Changing a nanobody against an AraC-family regulator

The target is an AraC-family transcriptional regulator from Geomicrobium sp. JCM 19055.

Target sequence, possibly one domain of the protein: MSLSMNATYLSTLFKKEVGITLSSYVQNQKIFEACALMTQTDLTITEIYYRLGFYDQSYFSKVFKKVVGTSPKQYKRTIQSHAASPLLKIENTHT

Starting nanobody, numbered sequentially along the chain shown: EVQLLESGGGLVQPGGSLRLSCAASGRGASRYEMGWFRQAPGKGREFVATIDPSGISTYYGDSVKGRFTISRDNSKNTAYLQMNSLRAEDTAVYYCAADKPDDFFGTDEDDYEYWGQGTQVTVSS

Backbone model:
Amino acid sequence: MSLSMNATYLSTLFKKEVGITLSSYVQNQKIFEACALMTQTDLTITEIYYRLGFYDQSYFSKVFKKVVGTSPKQYKRTIQSHAASPLLKIENTHT
Amino acid sequence: EVQLLESGGGLVQPGGSLRLSCAASGRGASRYEMGWFRQAPGKGREFVATIDPSGISTYYGDSVKGRFTISRDNSKNTAYLQMNSLRAEDTAVYYCAADKPDDFFGTDEDDYEYWGQGTQVTVSS
Repeated sequence: MSLSMNATYLSTLFKKEVGITLSSYVQNQKIFEACALMTQTDLTITEIYYRLGFYDQSYFSKVFKKVVGTSPKQYKRTIQSHAASPLLKIENTHT
Repeated sequence: EVQLLESGGGLVQPGGSLRLSCAASGRGASRYEMGWFRQAPGKGREFVATIDPSGISTYYGDSVKGRFTISRDNSKNTAYLQMNSLRAEDTAVYYCAADKPDDFFGTDEDDYEYWGQGTQVTVSS
């Protein structure tokens, strides 16, 4: 039994049941983890995307913007602006 | 409060070279990341290259790697884009941009706060 035939079948089944490809699903999860790391740690964006298995800043930025709607740099800037406010921890600011 | 003025555009033959300059003025201009974008007719702005405030770290768009070199001279508050091996598809208005630096280079037009007026580069035989 060919491993490639089983992988093709499982990928097709995943897309049918989940509504997006397995590869897209994994990619989306990596981007959500990137957002969490930006919020919860002092890691640089470069450290974050390397940990998540990206190797190219331009590709990471493109995927990130597709999933999140803003660039990684803008997203981090927004989080840090909220966190720097004396009232940010108890209020949802308008950014 | 930062103002940017591009120069050095013009008409050049395929395979030729041009050097663009971006003079920055305003308080603290030497502390900004400076980059270049380009816009061909009917298209959005495409990232070209960027350089950190120290002038040491650079980042290039895939379409220009190996052909273009970004540099800066902080004594003159000026960034340069040396464009070699020019092709017809490099024809565009080239814009200088500036923003506060981060560990992550700005590669999206929304990452940059300040913009120049643009300089036309035309590559044609």

All structures and binding effects here are predictions from computer models, not measurements.

What happens to binding when the nanobody carries D103R+F105L? Predicted binding deteriorates. In the binder's CDR3 loop, a negative charge turns positive and an aromatic ring gives way to a smaller aliphatic group. Neither version can be placed reliably on the target, so contacts cannot explain the decline. The starting sequence remains the working design.

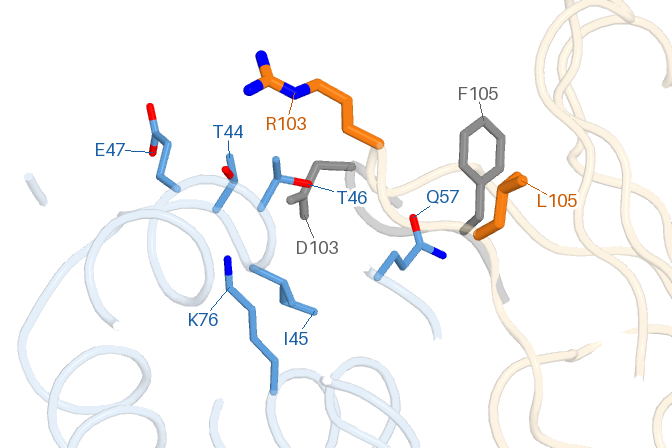
D103R+F105L is shown with old side chains in gray, new ones in orange, and target residues, including I45, E47, Q57 and K76, in blue. In every panel, a dashed line is a polar contact in that particular model; a bond that most other predictions lack is treated as absent in the text.

Does D102N+G106V help or harm binding? It is predicted to harm it, and is set aside. CDR3 loses a negative charge, and a flexible glycine becomes a branched valine. That could restrict the loop's shape, but the binding geometry is too uncertain to tell.

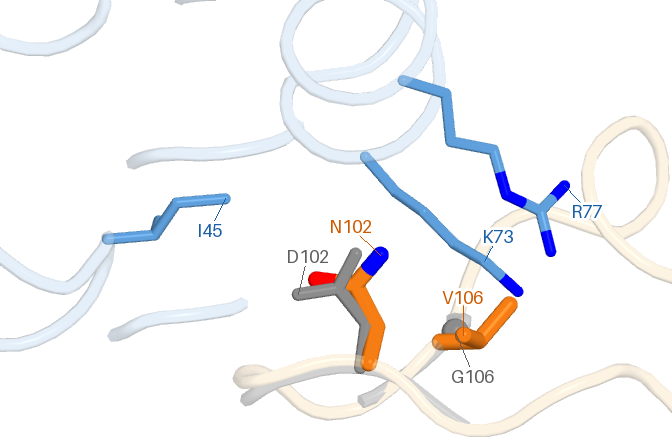
D102N+G106V is shown with target I45, K73 and R77, the old binder overlaid on the new pose.

Is the T107Q variant predicted to strengthen or weaken binding? Neither; predicted binding stays about the same. A longer polar side chain at this CDR3 position brings no evident benefit and leaves the binder's placement unresolved. The working design keeps T107.

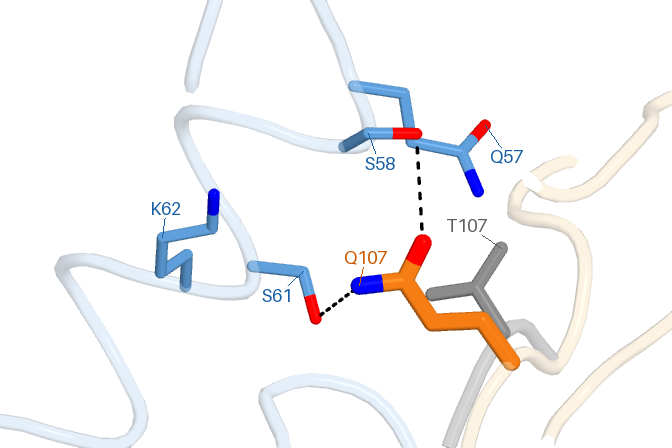
T107Q appears with target Q57, S58, S61 and K62.

What happens when the binder carries D110N+D111S? Binding is expected to deteriorate, so both aspartates stay. Two neighboring CDR3 acids become neutral polar residues. The target may favor negative charge here, although there are no dependable contacts to confirm that.

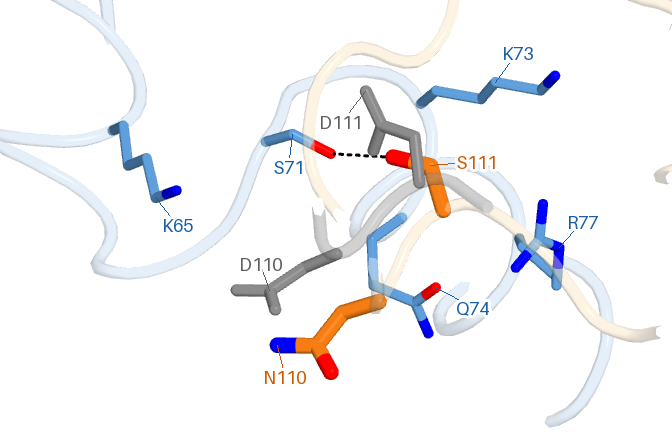
D110N+D111S appears with target K65, S71, K73, Q74 and R77.

Does F104S help or harm the binder? Neither, really, in the prediction, and it is not kept. Swapping a large CDR3 ring for a small hydroxyl group leaves the pose uncertain. The level result suggests that the phenylalanine contributes little.

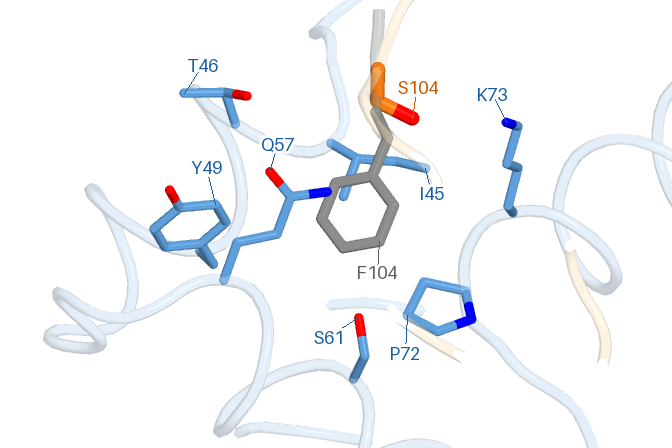
F104S is drawn with target residues including I45, Y49, Q57 and K73.

Is D103K+F104Y predicted to strengthen or weaken binding? It is predicted to weaken it, and is dropped. The modelled placement is again too doubtful to interpret. Both variants that put a positive charge at binder position 103 fare worse, which hints that the charge is unwelcome, though each includes a second change.

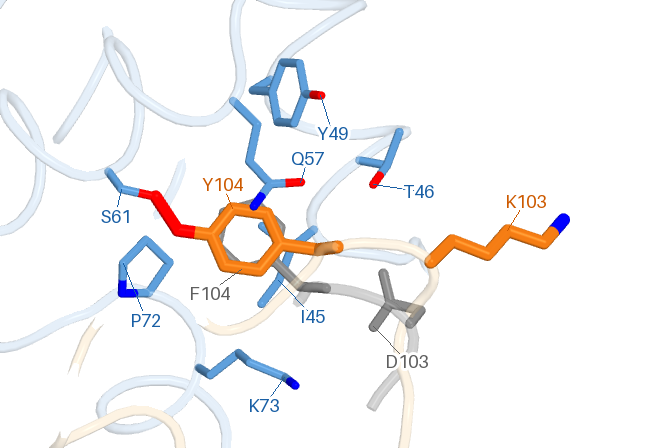
D103K+F104Y is drawn with target residues including I45, T46, Y49 and K73.

What becomes of binding with D102G+F104Y? It stays about level in the model. CDR3 trades an acid for a flexible glycine and gains a hydroxyl on its ring, without settling into a trustworthy pose. The changes could each be harmless or could cancel out, and neither is carried forward.

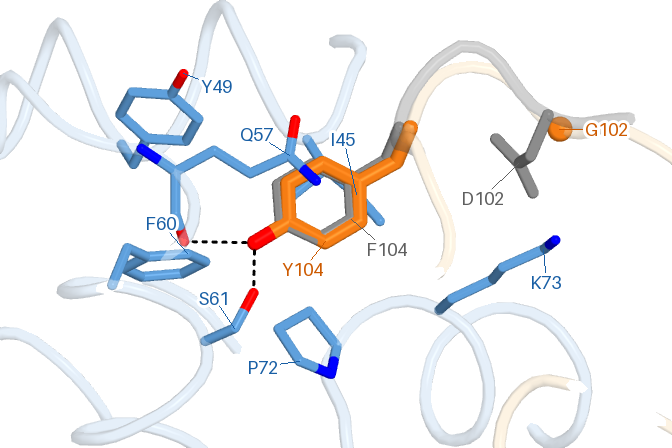
D102G+F104Y is shown with target residues including I45, Y49, F60 and K73.

Does F104D help or harm binding? It helps greatly, according to the prediction. The binder now takes up a defined position on the target. Its D104 forms a salt bridge with target K76, rests against target I45 and hydrogen bonds to that residue's backbone, while its own backbone hydrogen bonds to target K73.

Since serine here makes no clear difference, removing the ring is probably not enough. The gain seems to come from the carboxylate, which can both pair with a lysine and accept a backbone hydrogen bond. This variant becomes the working design.

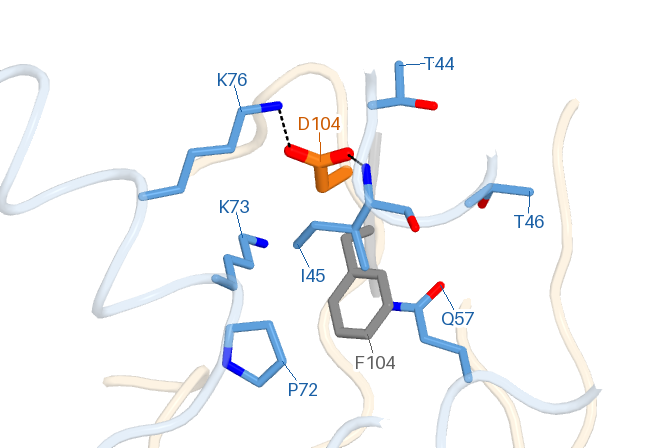
F104D is shown with target residues including I45, K73 and K76.

Is T107S+D108S expected to strengthen or weaken binding? It is expected to weaken it. Like the threonine, binder S107 lies against target Q57 and hydrogen bonds to target S61, and it adds a bond to Q57. Binder D108 sits against target K65 and S71 and forms a salt bridge with the lysine, whereas S108 only grazes S71. Elsewhere, target K73 loses a salt bridge to binder D102 and gains one to binder D99. The missing charge pair with K65 is a plausible cause, though it is not isolated. Neither change is kept.

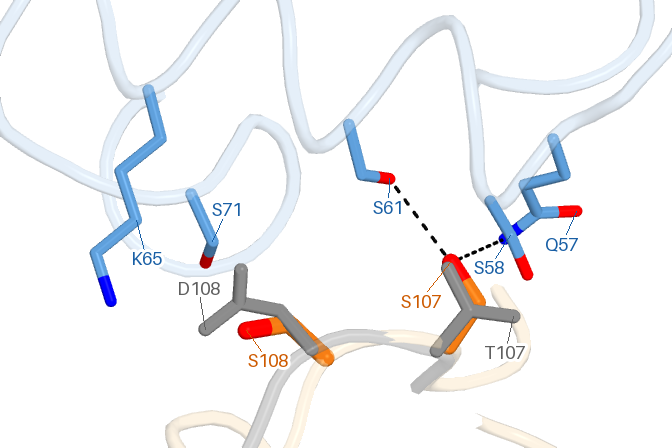
T107S+D108S appears with target Q57, S58, S61, K65 and S71.

What happens when the binder carries K100F+D102L? Predicted binding deteriorates sharply. In the working design, K100 only brushes target K73 and R77, while D102 forms salt bridges with both. With two hydrophobic replacements, the binder no longer has a reliable placement. Oily groups may suit this charged patch poorly, but the blame cannot be assigned to either change or to the lost bridges alone. The variant is discarded.

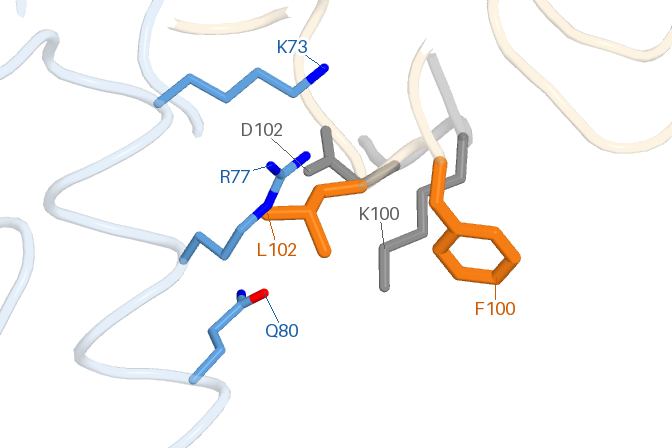
K100F+D102L appears with target K73, R77 and Q80.

Does D103N+T107I help or harm binding? It is predicted to help. Binder position 103 makes only a glancing contact with target T44 before and after. I107 gives up the threonine's hydrogen bond to target S61, but extends its packing from target Q57 to S58 and S61 as well. Binder D108 now hydrogen bonds to S61, and Y59 in the binder's CDR2 gains bonds to the side chain and backbone of S58, although binder D110 loses its salt bridge with target K65. A closer fit around position 107 may explain the gain, but N103 could also contribute. Both changes join F104D in the working design.

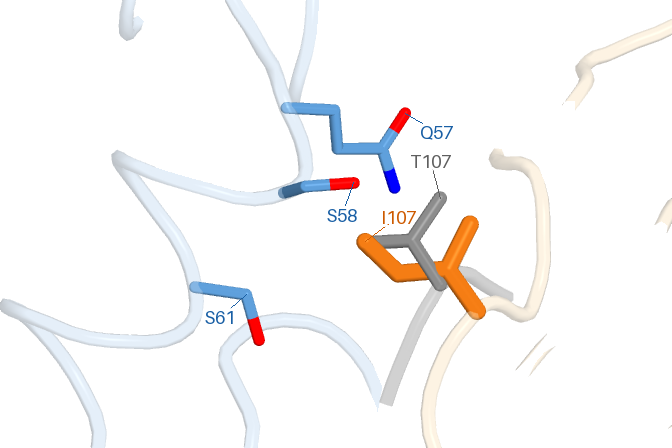
T107I is drawn with target Q57, S58 and S61.

Is D108Q+D111P predicted to strengthen or weaken binding? It is predicted to weaken it severely. Beforehand, binder D108 pairs with target K65 and contacts target S61 and S71, while binder D111 hydrogen bonds to S71 and leans on target K73. The variant has no dependable pose. It removes two acids facing lysines, and proline may also distort the loop. The working design keeps both aspartates.

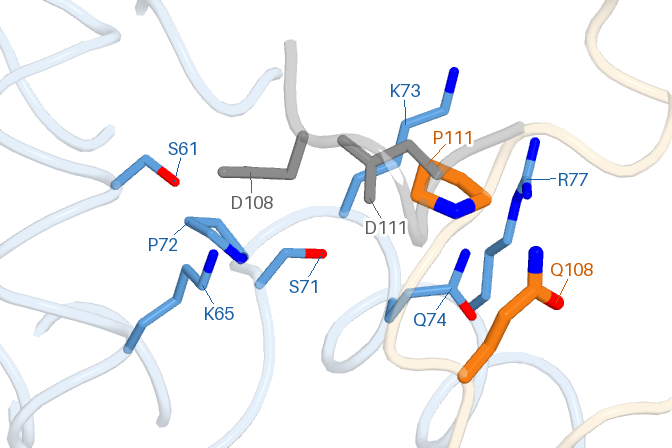
D108Q+D111P is overlaid on the earlier design's pose, with target residues including S61, K65, S71 and K73.

How does binding respond to D104G+D111N? It falls steeply in the prediction, and the binder's position becomes uncertain. Glycine has no side chain to reproduce D104's links to target K76 and the target I45 backbone. Asparagine could in principle keep D111's hydrogen bond to target S71, but offers no charge beside target K73. Given the effect of F104D alone, losing D104 probably matters, though N111 may add to the damage. Neither change is adopted.

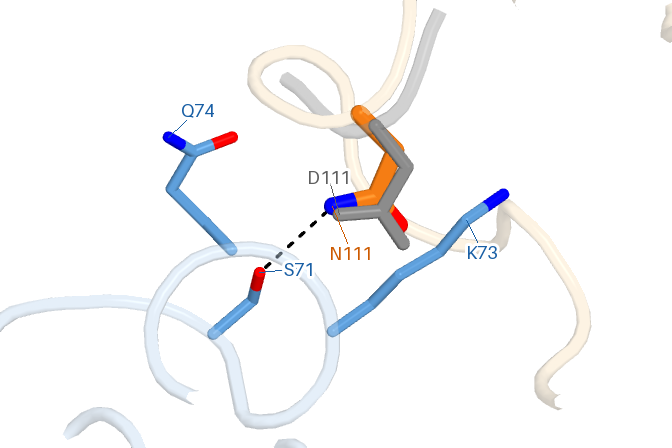
D111N is shown with target S71, K73 and Q74.

Does G106H help or harm the binder? It harms predicted binding badly. Binder G106 makes only slight contact with target K73, whereas histidine hydrogen bonds to it. Binder D104 also gains hydrogen bonds to target T46. However, the salt bridges from E33 in the binder's CDR1 to target K73 and from binder D99 to target R77 disappear, and binder Y59 trades a hydrogen bond to target S58 for packing. The added bulk seems to shift the interface, costing more than the new bonds return. G106 stays.

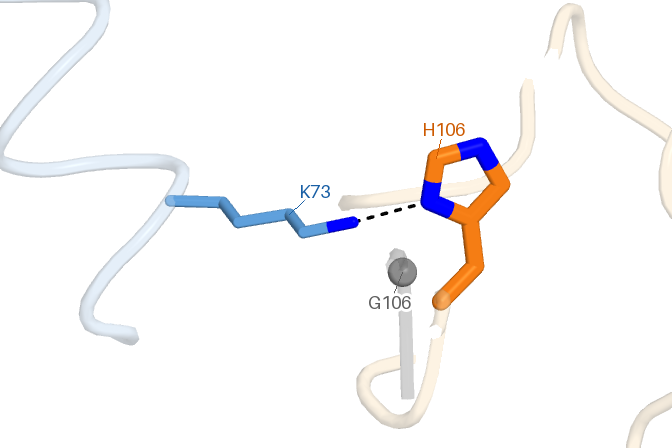
G106H is shown with target K73.

Is the Y59F variant predicted to strengthen or weaken binding? It is predicted to weaken it. The binder's tyrosine hydrogen bonds to target D56 and S58 and to the backbone of target Q57 and S58. Phenylalanine still lies against Q57 but makes none of these bonds. Binder D108 also loses its bond to target S61, while binder D110 regains its salt bridge with target K65. The two side chains differ only by a hydroxyl, so its polar contacts probably account for the difference. Y59 is retained.

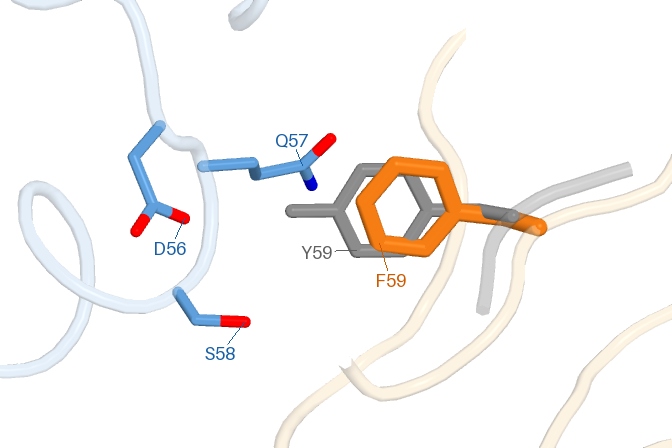
Y59F appears with target D56, Q57 and S58.

What happens when the binder carries D102S+I107L? Predicted binding improves, and both changes enter the working design. Binder S102 only skims target K73 and R77, where the aspartate forms salt bridges. L107 stays against target Q57 and S58 but no longer S61. Binder D104 gains packing against K73, while the hydrogen bonds from binder Y59 to the S58 side chain and from binder D108 to S61 are lost. These contacts do not readily explain the improvement, but D102's salt bridges appear dispensable in this setting.

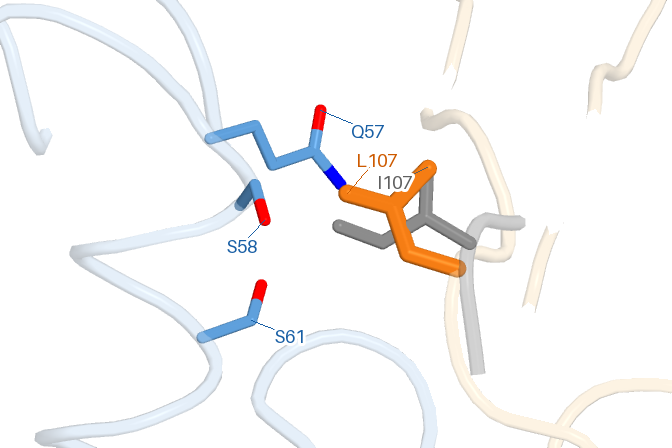
I107L appears with target Q57, S58 and S61.

The best design overall carries D102S+D103N+F104D+T107L relative to the start. It is predicted to bind far better than the starting nanobody, with moderate confidence in its modelled interface.

Final sequence: EVQLLESGGGLVQPGGSLRLSCAASGRGASRYEMGWFRQAPGKGREFVATIDPSGISTYYGDSVKGRFTISRDNSKNTAYLQMNSLRAEDTAVYYCAADKPSNDFGLDEDDYEYWGQGTQVTVSS

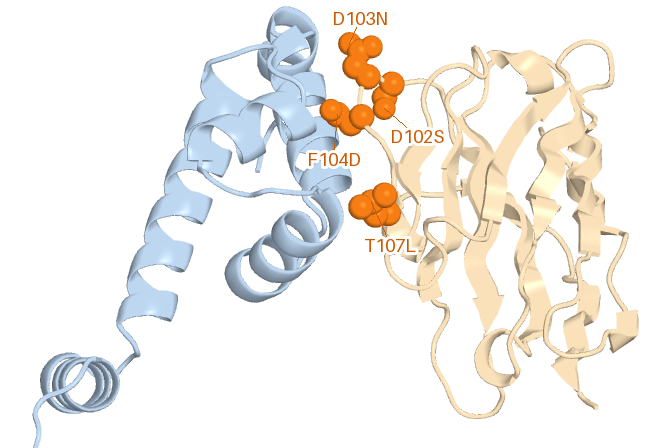
The whole final complex shows the target in pale blue and the binder in pale orange, with side chains that differ from the start as orange spheres.

The predictions favor a binder that presents well-placed acids to the target's basic residues K65, K73, K76 and R77. The clearest case is aspartate at binder position 104, which reaches both target K76 and the target I45 backbone. In the final model, binder E33 and D99 pair with target K73, D99 also with target R77, and binder D108 and D110 with target K65, while binder D111 hydrogen bonds to target S71. Not every acid is needed, since binder positions 102 and 103 accept small neutral polar residues.

Around target Q57 and S58, the predictions favor tyrosine at binder position 59, with its hydroxyl intact, and an aliphatic side chain such as leucine or isoleucine at 107, although the evidence for 107 comes from paired changes. They favor leaving glycine at 106 over adding a bulky histidine. Other paired changes argue, less directly, for avoiding positive charge at 103, hydrophobic residues at 100 and 102 together, and removal of the acids at 104, 108, 110 and 111.